# An antibody Fv against a Brevundimonas BrnT family toxin

This site on the BrnT family toxin from Brevundimonas poses a mixed chemical problem. Aromatic and aliphatic side chains lie close to acidic ones, so a binder has to cover a greasy surface while accommodating the negative charges beside it.

Target sequence: MLISYDEQKRAETLEHRGLDFADAGEVLFSDEPLLEALDDRKEYGEQRWQTMGPFRGDIVMIVWTLRDGAHRIISMRKCNDREKGKYHATVDRSG

Starting heavy and light chains: VH: EVQLVESGGGLVQPGGSLRLSCAASGFKRRNAEVHWVRQAPGKGLEWVASILPRVGYKSYADSVKGRFTISADTSKNTAYLQMNSLRAEDTAVYYCARTEYSAGPDYKLTEYWGQGTLVTVSS VL: DIQMTQSPSSLSASVGDRVTITCRASQSIGPALAWYQQKPGKAPKLLIYSSSVLESGVPSRFSGSRSGTDFTLTISSLQPEDFATYYCQQHFDTPRTFGQGTKVEIK

Predicted complex (target, then binder):
């Protein structure tokens, strides 16, 4: 499955965060270690997943779902220092 | 050097069960989908089921829901199709296919197919 | 379910001919359409995904296009190895329906 997204949200996220949903496949399809979990913070009417992983020298968090025959990107943001620390500690321990 | 090999096909009576295997070797991508596609003799292609092992997401054709179960054992690089309550209309060659995604800058898709395994459901 | 209507069901053509095969989706599927080639006794082979993107190693004489819910596979100059049956498949929603196929025969 490929990547899809809402174009308006992609443009807003790119403008405000410097992250393009179109590049999410660099994380989701990476062979680098990823931390993934079901996103059950709300009832969304669909299953959503959170993926944390390396992106161009940063660690990002991507929320996505499987919809319309694609990995549908819901949100993408840079991780804060606490989250980056957790990622690196987990990856090094799993190593 | 990559290879997909289906096995587990054969002759079975209606109401019986079979388990198909799709053994993958030489693949280096961890993010891949596995699909089962069948083709009845002299007929076209029919998608049966898919799994994304990374998150355990499974999907099925309506014709097989409740009777077939797709699964994967990542330690063996093998996907399975458990087929229960088999019917004459399930008679087909069953192919497995593996779709891999490139994470590189040109982001692309590569898909590999096995040679198929024949399932015959007959009294 | 999304129905994929493929046409023609068969055609005969000579080496060097331009061949066009069409698929119509019963509803909008965006660009989420793949084209497959299958030779007798062999597994299908992916040619094109996302309506127009060639898989690696597929000859450039193959191309795909979309206009709304109408999708086209074109072989610009038919070669002897292109004798096969061609299928479209939508990958927009489950079930991931195939068209009924188009058999291309060498005249």
């Amino acid at each position: 499955m490929l990547i899809s997204y809402d174009e308006q949200k992609r443009a807003e996220t790119l403008e405000h965060r410097g992250l393009d949903f179109a590049d999410a496949g660099e994380v989701l399809f990476s062979d680098e270690p990823l931390l993934e979990a079901l996103d059950d913070r709300k009832e969304y009417g669909e299953q959503r997943w959170q993926t944390m992983g390396p992106f161009r020298g940063d660690i990002v968090m991507i929320v996505w779902t499987l919809r319309d025959g694609a990995h549908r990107i819901i949100s993408m943001r840079k991780c804060n220092d606490r989250e980056k620390g957790k990622y690196h500690a987990t990856v090094d321990r799993s190593g | 050097e990559v290879q997909l090999v289906e096995s587990g096909g054969g002759l079975v009576q209606p109401g019986g069960s079979l388990r198909l295997s799709c053994a993958a070797s030489g693949f280096k991508r961890r993010n891949a989908e596995v699909h089962w596609v069948r083709q009845a003799p002299g007929k076209g292609l029919e998608w049966v089921a898919s799994i994304l092992p990374r998150v355990g997401y499974k999907s099925y054709a309506d014709s097989v829901k409740g009777r077939f179960t797709i699964s994967a054992d990542t330690s063996k690089n093998t996907a399975y199709l458990q087929m229960n309550s088999l019917r004459a209309e399930d008679t087909a060659v069953y192919y497995c296919a593996r779709t891999e995604y490139s994470a590189g800058p040109d982001y692309k898709l590569t898909e590999y197919w096995g040679q198929g395994t024949l399932v015959t459901v007959s009294s | 379910d999304i129905q994929m209507t493929q046409s023609p069901s068969s055609l005969s053509a000579s080496v060097g001919d331009r061949v066009t095969i069409t698929c119509r989706a019963s509803q909008s599927i965006g660009p989420a359409l793949a084209w497959y080639q299958q030779k007798p006794g062999k597994a299908p082979k992916l040619l094109i995904y996302s309506s127009s993107v060639l898989e690696s190693g597929v000859p450039s004489r193959f191309s795909g296009s979309r206009s709304g819910t109408d999708f086209t596979l074109t072989i610009s100059s038919l070669q002897p190895e292109d004798f096969a049956t061609y299928y479209c498949q939508q990958h927009f929603d489950t079930p991931r329906t195939f068209g009924q196929g188009t058999k291309v025969e060498i005249k």

Residues are numbered sequentially along each chain. Every structure and every effect described here comes from prediction, not measurement. Each candidate is made from the best design so far and compared with it.

## CDR-H1, CDR-H3 and the target F29 region

The first candidate combines heavy-chain R29D and N31D. R29 forms a salt bridge with target D31, and N31 rests against target F29. It ranks far worse, and no reliable binding mode is predicted. Repulsion from target D31 and a charge against the phenyl ring are both plausible costs.

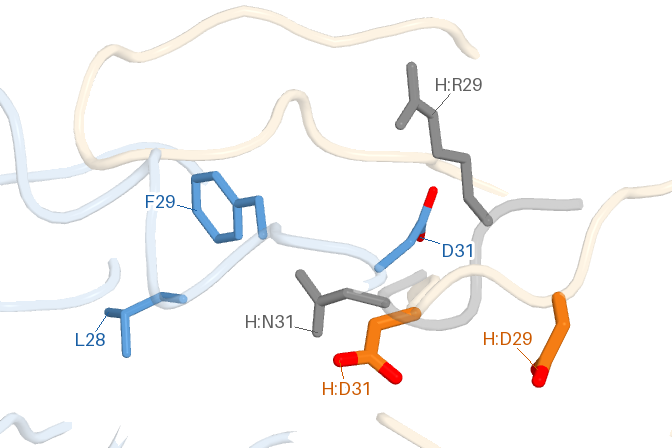
Heavy-chain R29D and N31D, overlaid on the earlier pose near target L28, F29 and D31, with old side chains gray, new ones orange and the target blue. In every panel, a dashed line is a polar contact in that particular model; the text counts only contacts that most of the models share.

Heavy-chain Y101L and Y107D replace two tyrosines that both touch target L2 and F29, with Y101 also reaching target H71 and Y107 target I3. The pair scores below the starting design, and its placement is uncertain. Losing two rings and adding a carboxylate probably suits this hydrophobic patch poorly.

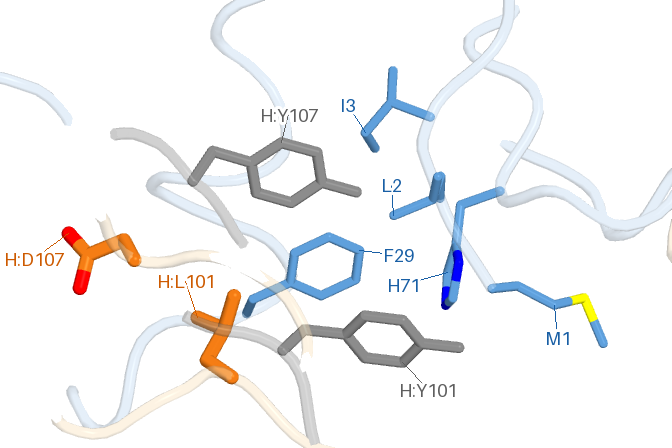
Heavy-chain Y101L and Y107D, overlaid on the earlier pose near target L2, I3, F29 and H71.

Heavy-chain Y101H changes the same ring over target L2, F29 and H71, alongside light-chain Y49G at a framework position with no stable target contact. This candidate ranks far worse and has no dependable pose. Histidine may be too small and polar here, or glycine may remove support for the loops.

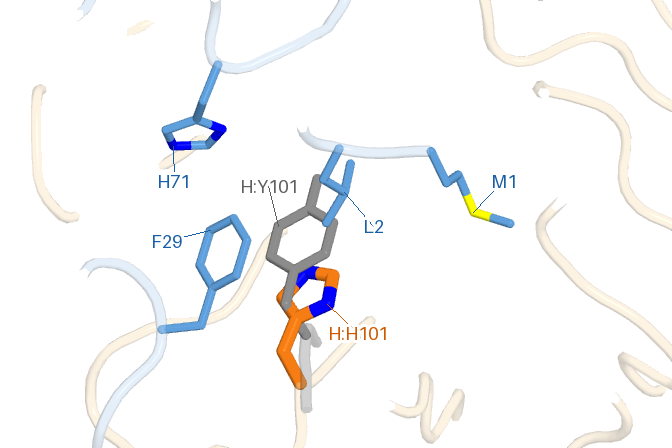
Heavy-chain Y101H near target M1, L2, F29 and H71.

Next come heavy-chain R30F and S102D. R30 has a backbone hydrogen bond to target D31, while S102 grazes target F29. The result scores far below the start, with no convincing complex. Losing a positive charge and adding a negative one may be costly near an acidic surface, though neither mutation is tested alone.

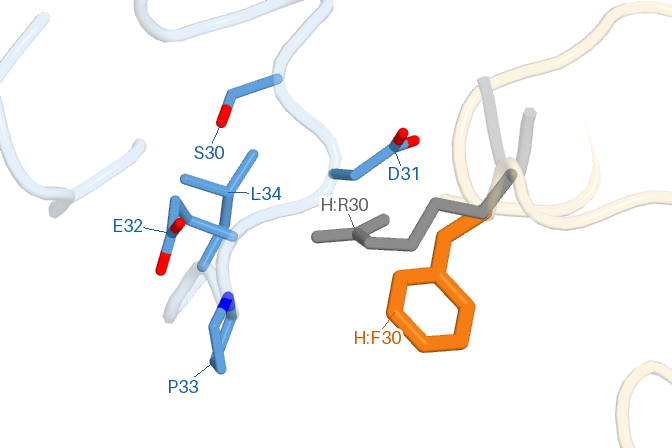
Heavy-chain R30F near target S30, D31, E32, P33 and L34.

Heavy-chain Y107M replaces the ring against target L2, I3 and F29, and light-chain R96M alters a CDR-L3 residue with no consistent target contact. Together they rank far worse. The pose is too uncertain for contacts to show why.

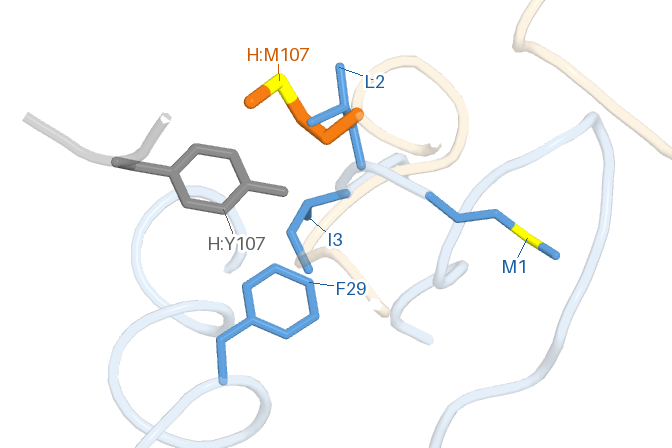
Heavy-chain Y107M, overlaid on the earlier pose near target M1, L2, I3 and F29.

## CDR-H2 and the target's strands

Heavy-chain Y107M returns with heavy-chain L52V and Y57W. L52 lightly touches target W64, L66 and H71, and Y57 lies against target W49 and L66. The ranking is about the same. W57 keeps both partners, V52 brushes only target L66, and M107 meets target I3, G25 and F29. Methionine can evidently fit at 107, which casts suspicion on light-chain R96M in the previous candidate. The starting design remains the best so far.

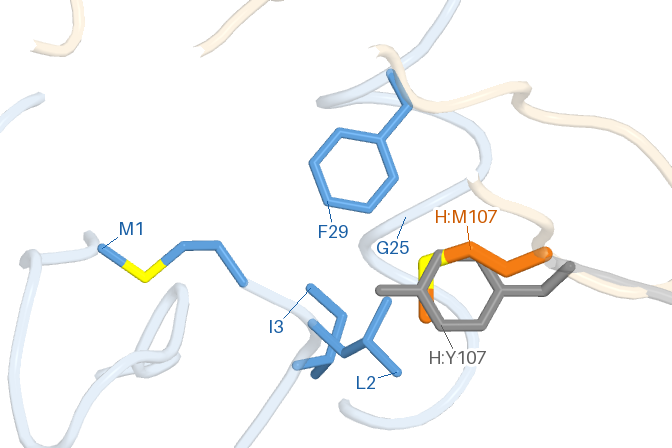
Heavy-chain Y107M near target M1, L2, I3, G25 and F29.

## CDR-L3 and the target D68–G69 loop

Light-chain F92M is tested alone. F92 packs against target D68 and shares a backbone-to-backbone hydrogen bond with target G69. The candidate scores far below the start and cannot be placed reliably. Methionine has the same backbone groups, so the flat ring probably helps hold the two loops together.

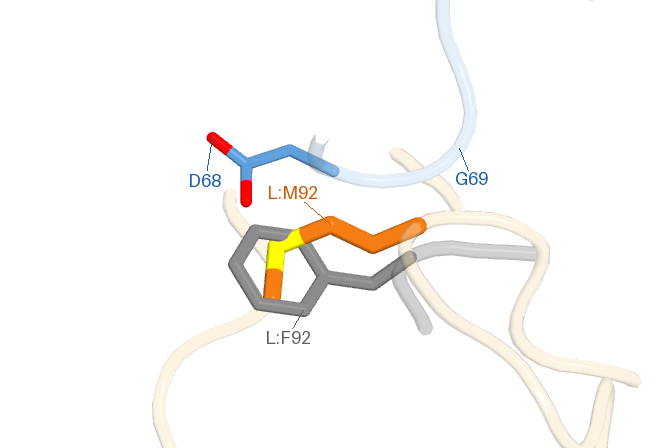
Light-chain F92M, overlaid on the earlier pose near target D68 and G69.

Light-chain F92S revisits that contact with target D68 and G69, paired with Y49D in the light-chain framework, which has no steady hold on the target. This candidate also ranks far worse, without a trustworthy pose. That fits a need for the ring at 92, although the new aspartate may contribute.

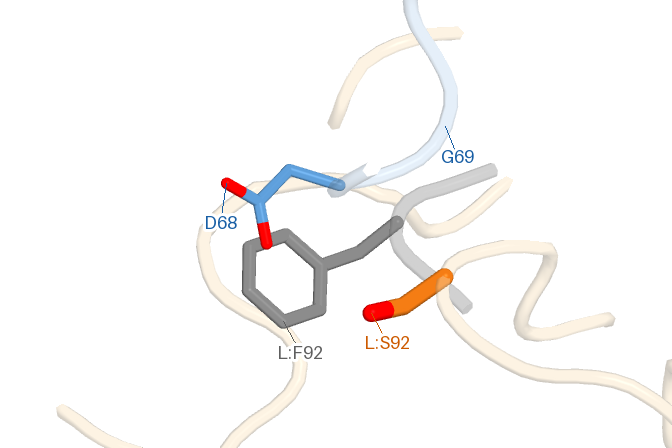
Light-chain F92S near target D68 and G69.

## CDR-H3 and its surroundings

Heavy-chain A103P and Y107L change two residues resting on target F29, the tyrosine also covering target L2 and I3. The candidate scores about level with the start and is not kept. L107 retains all three partners, P103 skims target G25, E26, F29 and S30, and heavy-chain L109 loses target L2. Position 107 appears to accept nonpolar side chains without an aromatic ring.

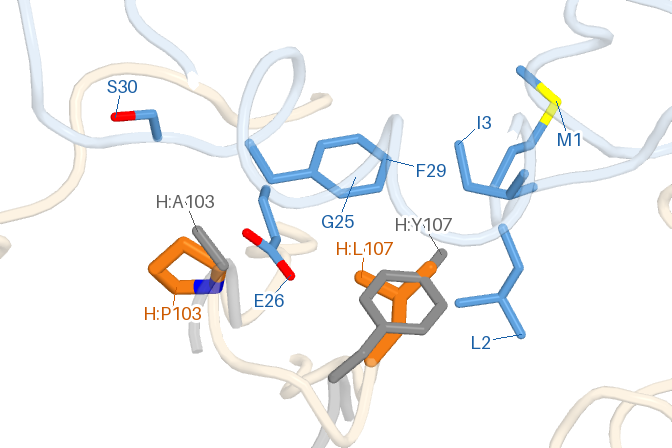
Heavy-chain A103P and Y107L near target L2, I3, G25, E26, F29 and S30.

Heavy-chain G104N and light-chain A32V alter positions with no persistent target contact. The pair ranks better and becomes the best design so far. V32 lightly touches target D68 and G69, while N104 still has no steady partner. Heavy-chain Y107 gains a hydrogen bond to the backbone of target D23 and loses its packing with target L2. A small shift in the loops may be responsible, but these contacts explain little.

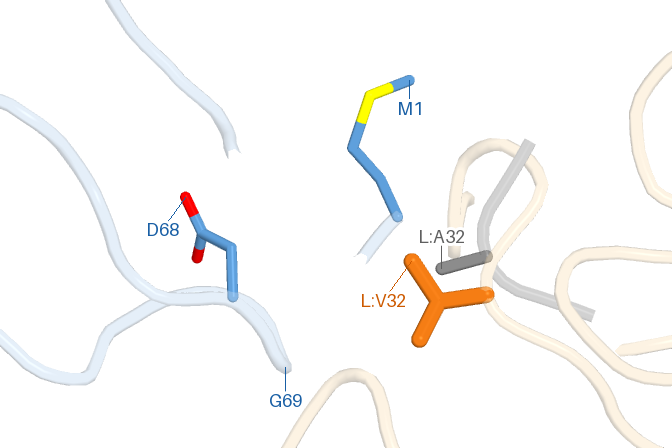
Light-chain A32V near target M1, D68 and G69.

Heavy-chain K108T changes a single CDR-H3 residue that likewise makes no lasting target contact. It scores far below the best design so far, and the predicted pose becomes unreliable. Contacts offer no explanation; the lysine may support the loop's shape or supply useful charge.

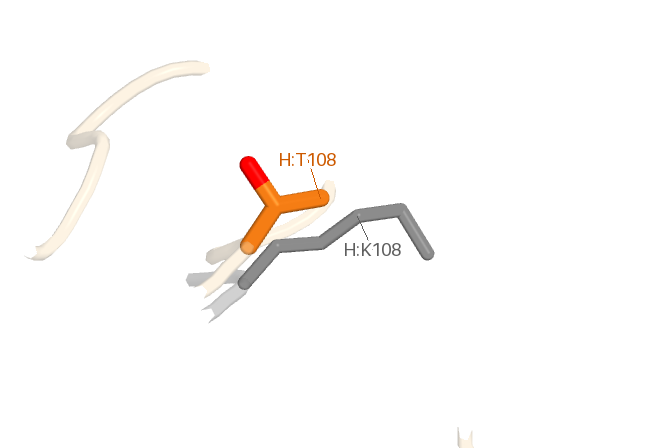
Heavy-chain K108T, with no target residue close enough to be drawn.

## The heavy-chain loops across the central patch

Heavy-chain N31Y, on its own, enlarges the CDR-H1 residue against target F29. It ranks better and is carried forward. Y31 packs with target F29 and H71 and hydrogen-bonds to the histidine. Heavy-chain R29 gains a hydrogen bond to the backbone of target F29, while heavy-chain R30 loses contact with target L34. Tyrosine likely suits this spot by offering both a broad ring and a polar tip.

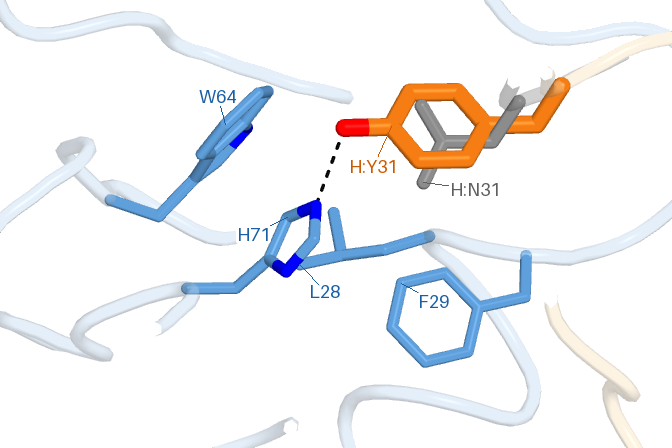
Heavy-chain N31Y near target L28, F29, W64 and H71.

Heavy-chain R30K and Y107P follow. R30 touches target D31 and makes a backbone hydrogen bond to it. In the current model, Y107 packs with target L2, I3, G25 and F29 and bonds to the backbone of target A22, D23 and G25. The candidate scores above the best design so far and replaces it. K30 keeps its contacts and adds a bond to the backbone of target D31. P107 packs only against target L2 and I3, and heavy-chain A103 shifts from target F29 to G25. Proline may stiffen the loop enough to offset its lost contacts, or the gain may come from the lysine.

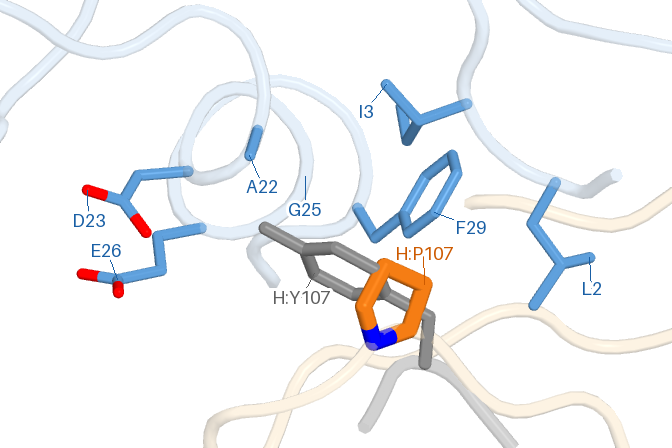
Heavy-chain Y107P near target L2, I3, A22, D23, G25, E26 and F29.

Three heavy-chain mutations come together in V55I, A103G and L109I. V55 touches target E36, W49 and W64, A103 touches target G25 and E26, and L109 touches target L2. The combination ranks better, and all three are kept. I55 stays on the two tryptophans, I109 stays on target L2, and G103 only skims the surface. Heavy-chain R54 stops packing against target E36 but keeps their salt bridge, and light-chain S50 gains a hydrogen bond to the backbone of target M1. A closer nonpolar fit is plausible, though no single mutation can be credited.

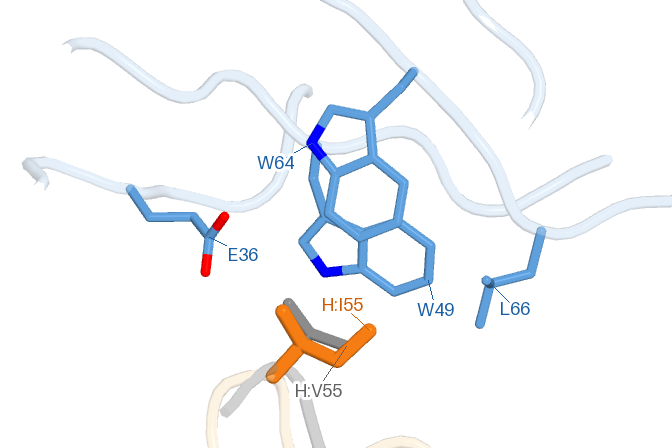
Heavy-chain V55I near target E36, W49, W64 and L66.

## The acidic edge at target D31 and E36

Heavy-chain R29K and R54K exchange two arginines for lysines. R29 pairs with target D31 and R54 with target E36, and they hydrogen-bond to the backbone of target F29 and L28, respectively. The candidate ranks worse. Both salt bridges survive and K29 keeps its hydrogen bond, but K54 loses the bond to target L28. Light-chain P31 and S50 also lose target M1. Arginine's branched head may be what lets position 54 serve two partners.

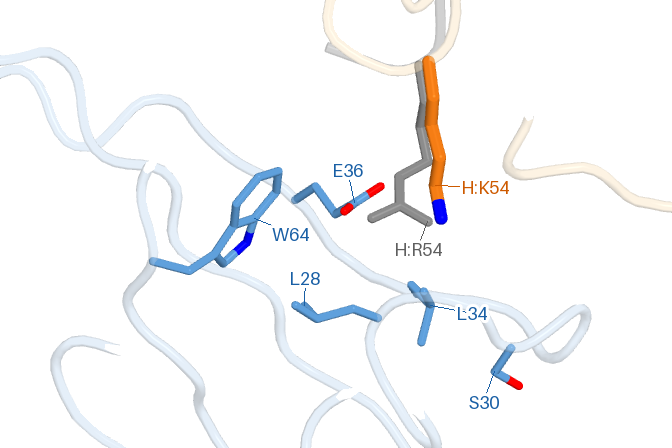
Heavy-chain R54K near target L28, S30, L34, E36 and W64.

Heavy-chain R29G removes the side chain paired with target D31, accompanied by heavy-chain A32Y and light-chain P31D. A32 has no stable target contact, and P31 rests on target M1. The score is essentially unchanged, and the mutations are not adopted. G29 only brushes target D31, and neither of the other new residues holds a contact. The salt bridge from position 29 seems dispensable in this setting, which points further toward R54K as the previous candidate's cost.

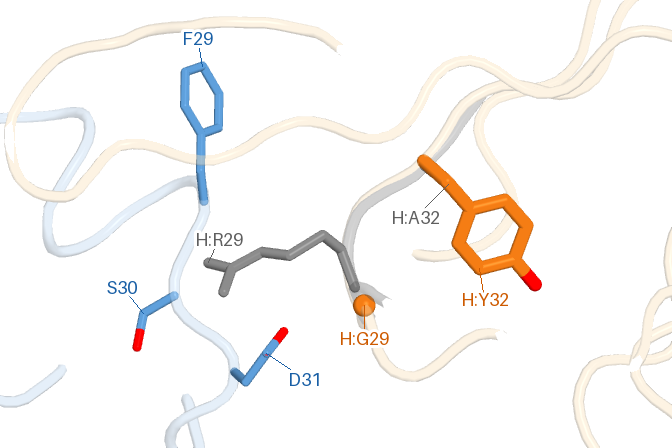
Heavy-chain R29G and A32Y near target F29, S30 and D31.

## What the target wants

The best design overall carries heavy-chain R30K, N31Y, V55I, A103G, G104N, Y107P and L109I, plus light-chain A32V. It ranks far better than the start, and its interface is predicted with confidence.

Final sequences: VH: EVQLVESGGGLVQPGGSLRLSCAASGFKRKYAEVHWVRQAPGKGLEWVASILPRIGYKSYADSVKGRFTISADTSKNTAYLQMNSLRAEDTAVYYCARTEYSGNPDPKITEYWGQGTLVTVSS VL: DIQMTQSPSSLSASVGDRVTITCRASQSIGPVLAWYQQKPGKAPKLLIYSSSVLESGVPSRFSGSRSGTDFTLTISSLQPEDFATYYCQQHFDTPRTFGQGTKVEIK

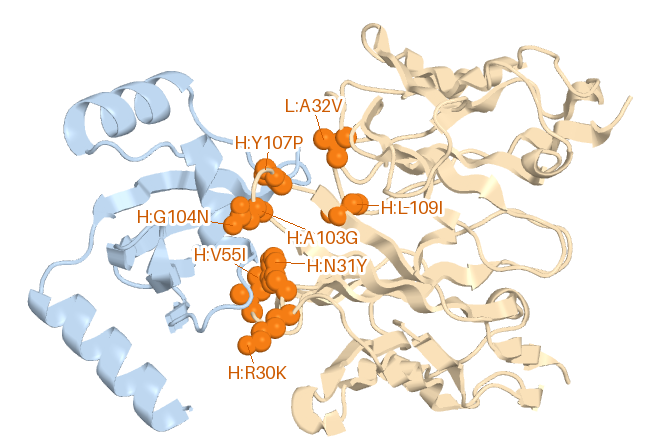
The final complex, with the target pale blue, the binder pale orange and side chains that differ from the start as orange spheres.

The predictions favor aromatic cover for target F29 and H71, supplied by heavy-chain Y31 and Y101. Tyrosine at 31 is the only gain isolated to one mutation; Y101 is only ever replaced alongside other changes. Nonpolar heavy-chain residues suit the neighboring surfaces: P107 and I109 at target L2 and I3, and L52, I55 and an aromatic at 57 over target W49, W64 and L66.

At the edges, the models favor heavy-chain R54 between target E36 and the L28 backbone, heavy-chain K30 beside target D31, and light-chain F92 against target D68 and G69. Heavy-chain position 29 appears more flexible.

The predictions argue against replacing light-chain F92 with a nonaromatic residue, and against adding acids near target D31 or F29, although those acids always arrive with another mutation. Residues without direct contacts also deserve caution: heavy-chain K108 is sensitive on its own, and light-chain Y49 and R96 may be too.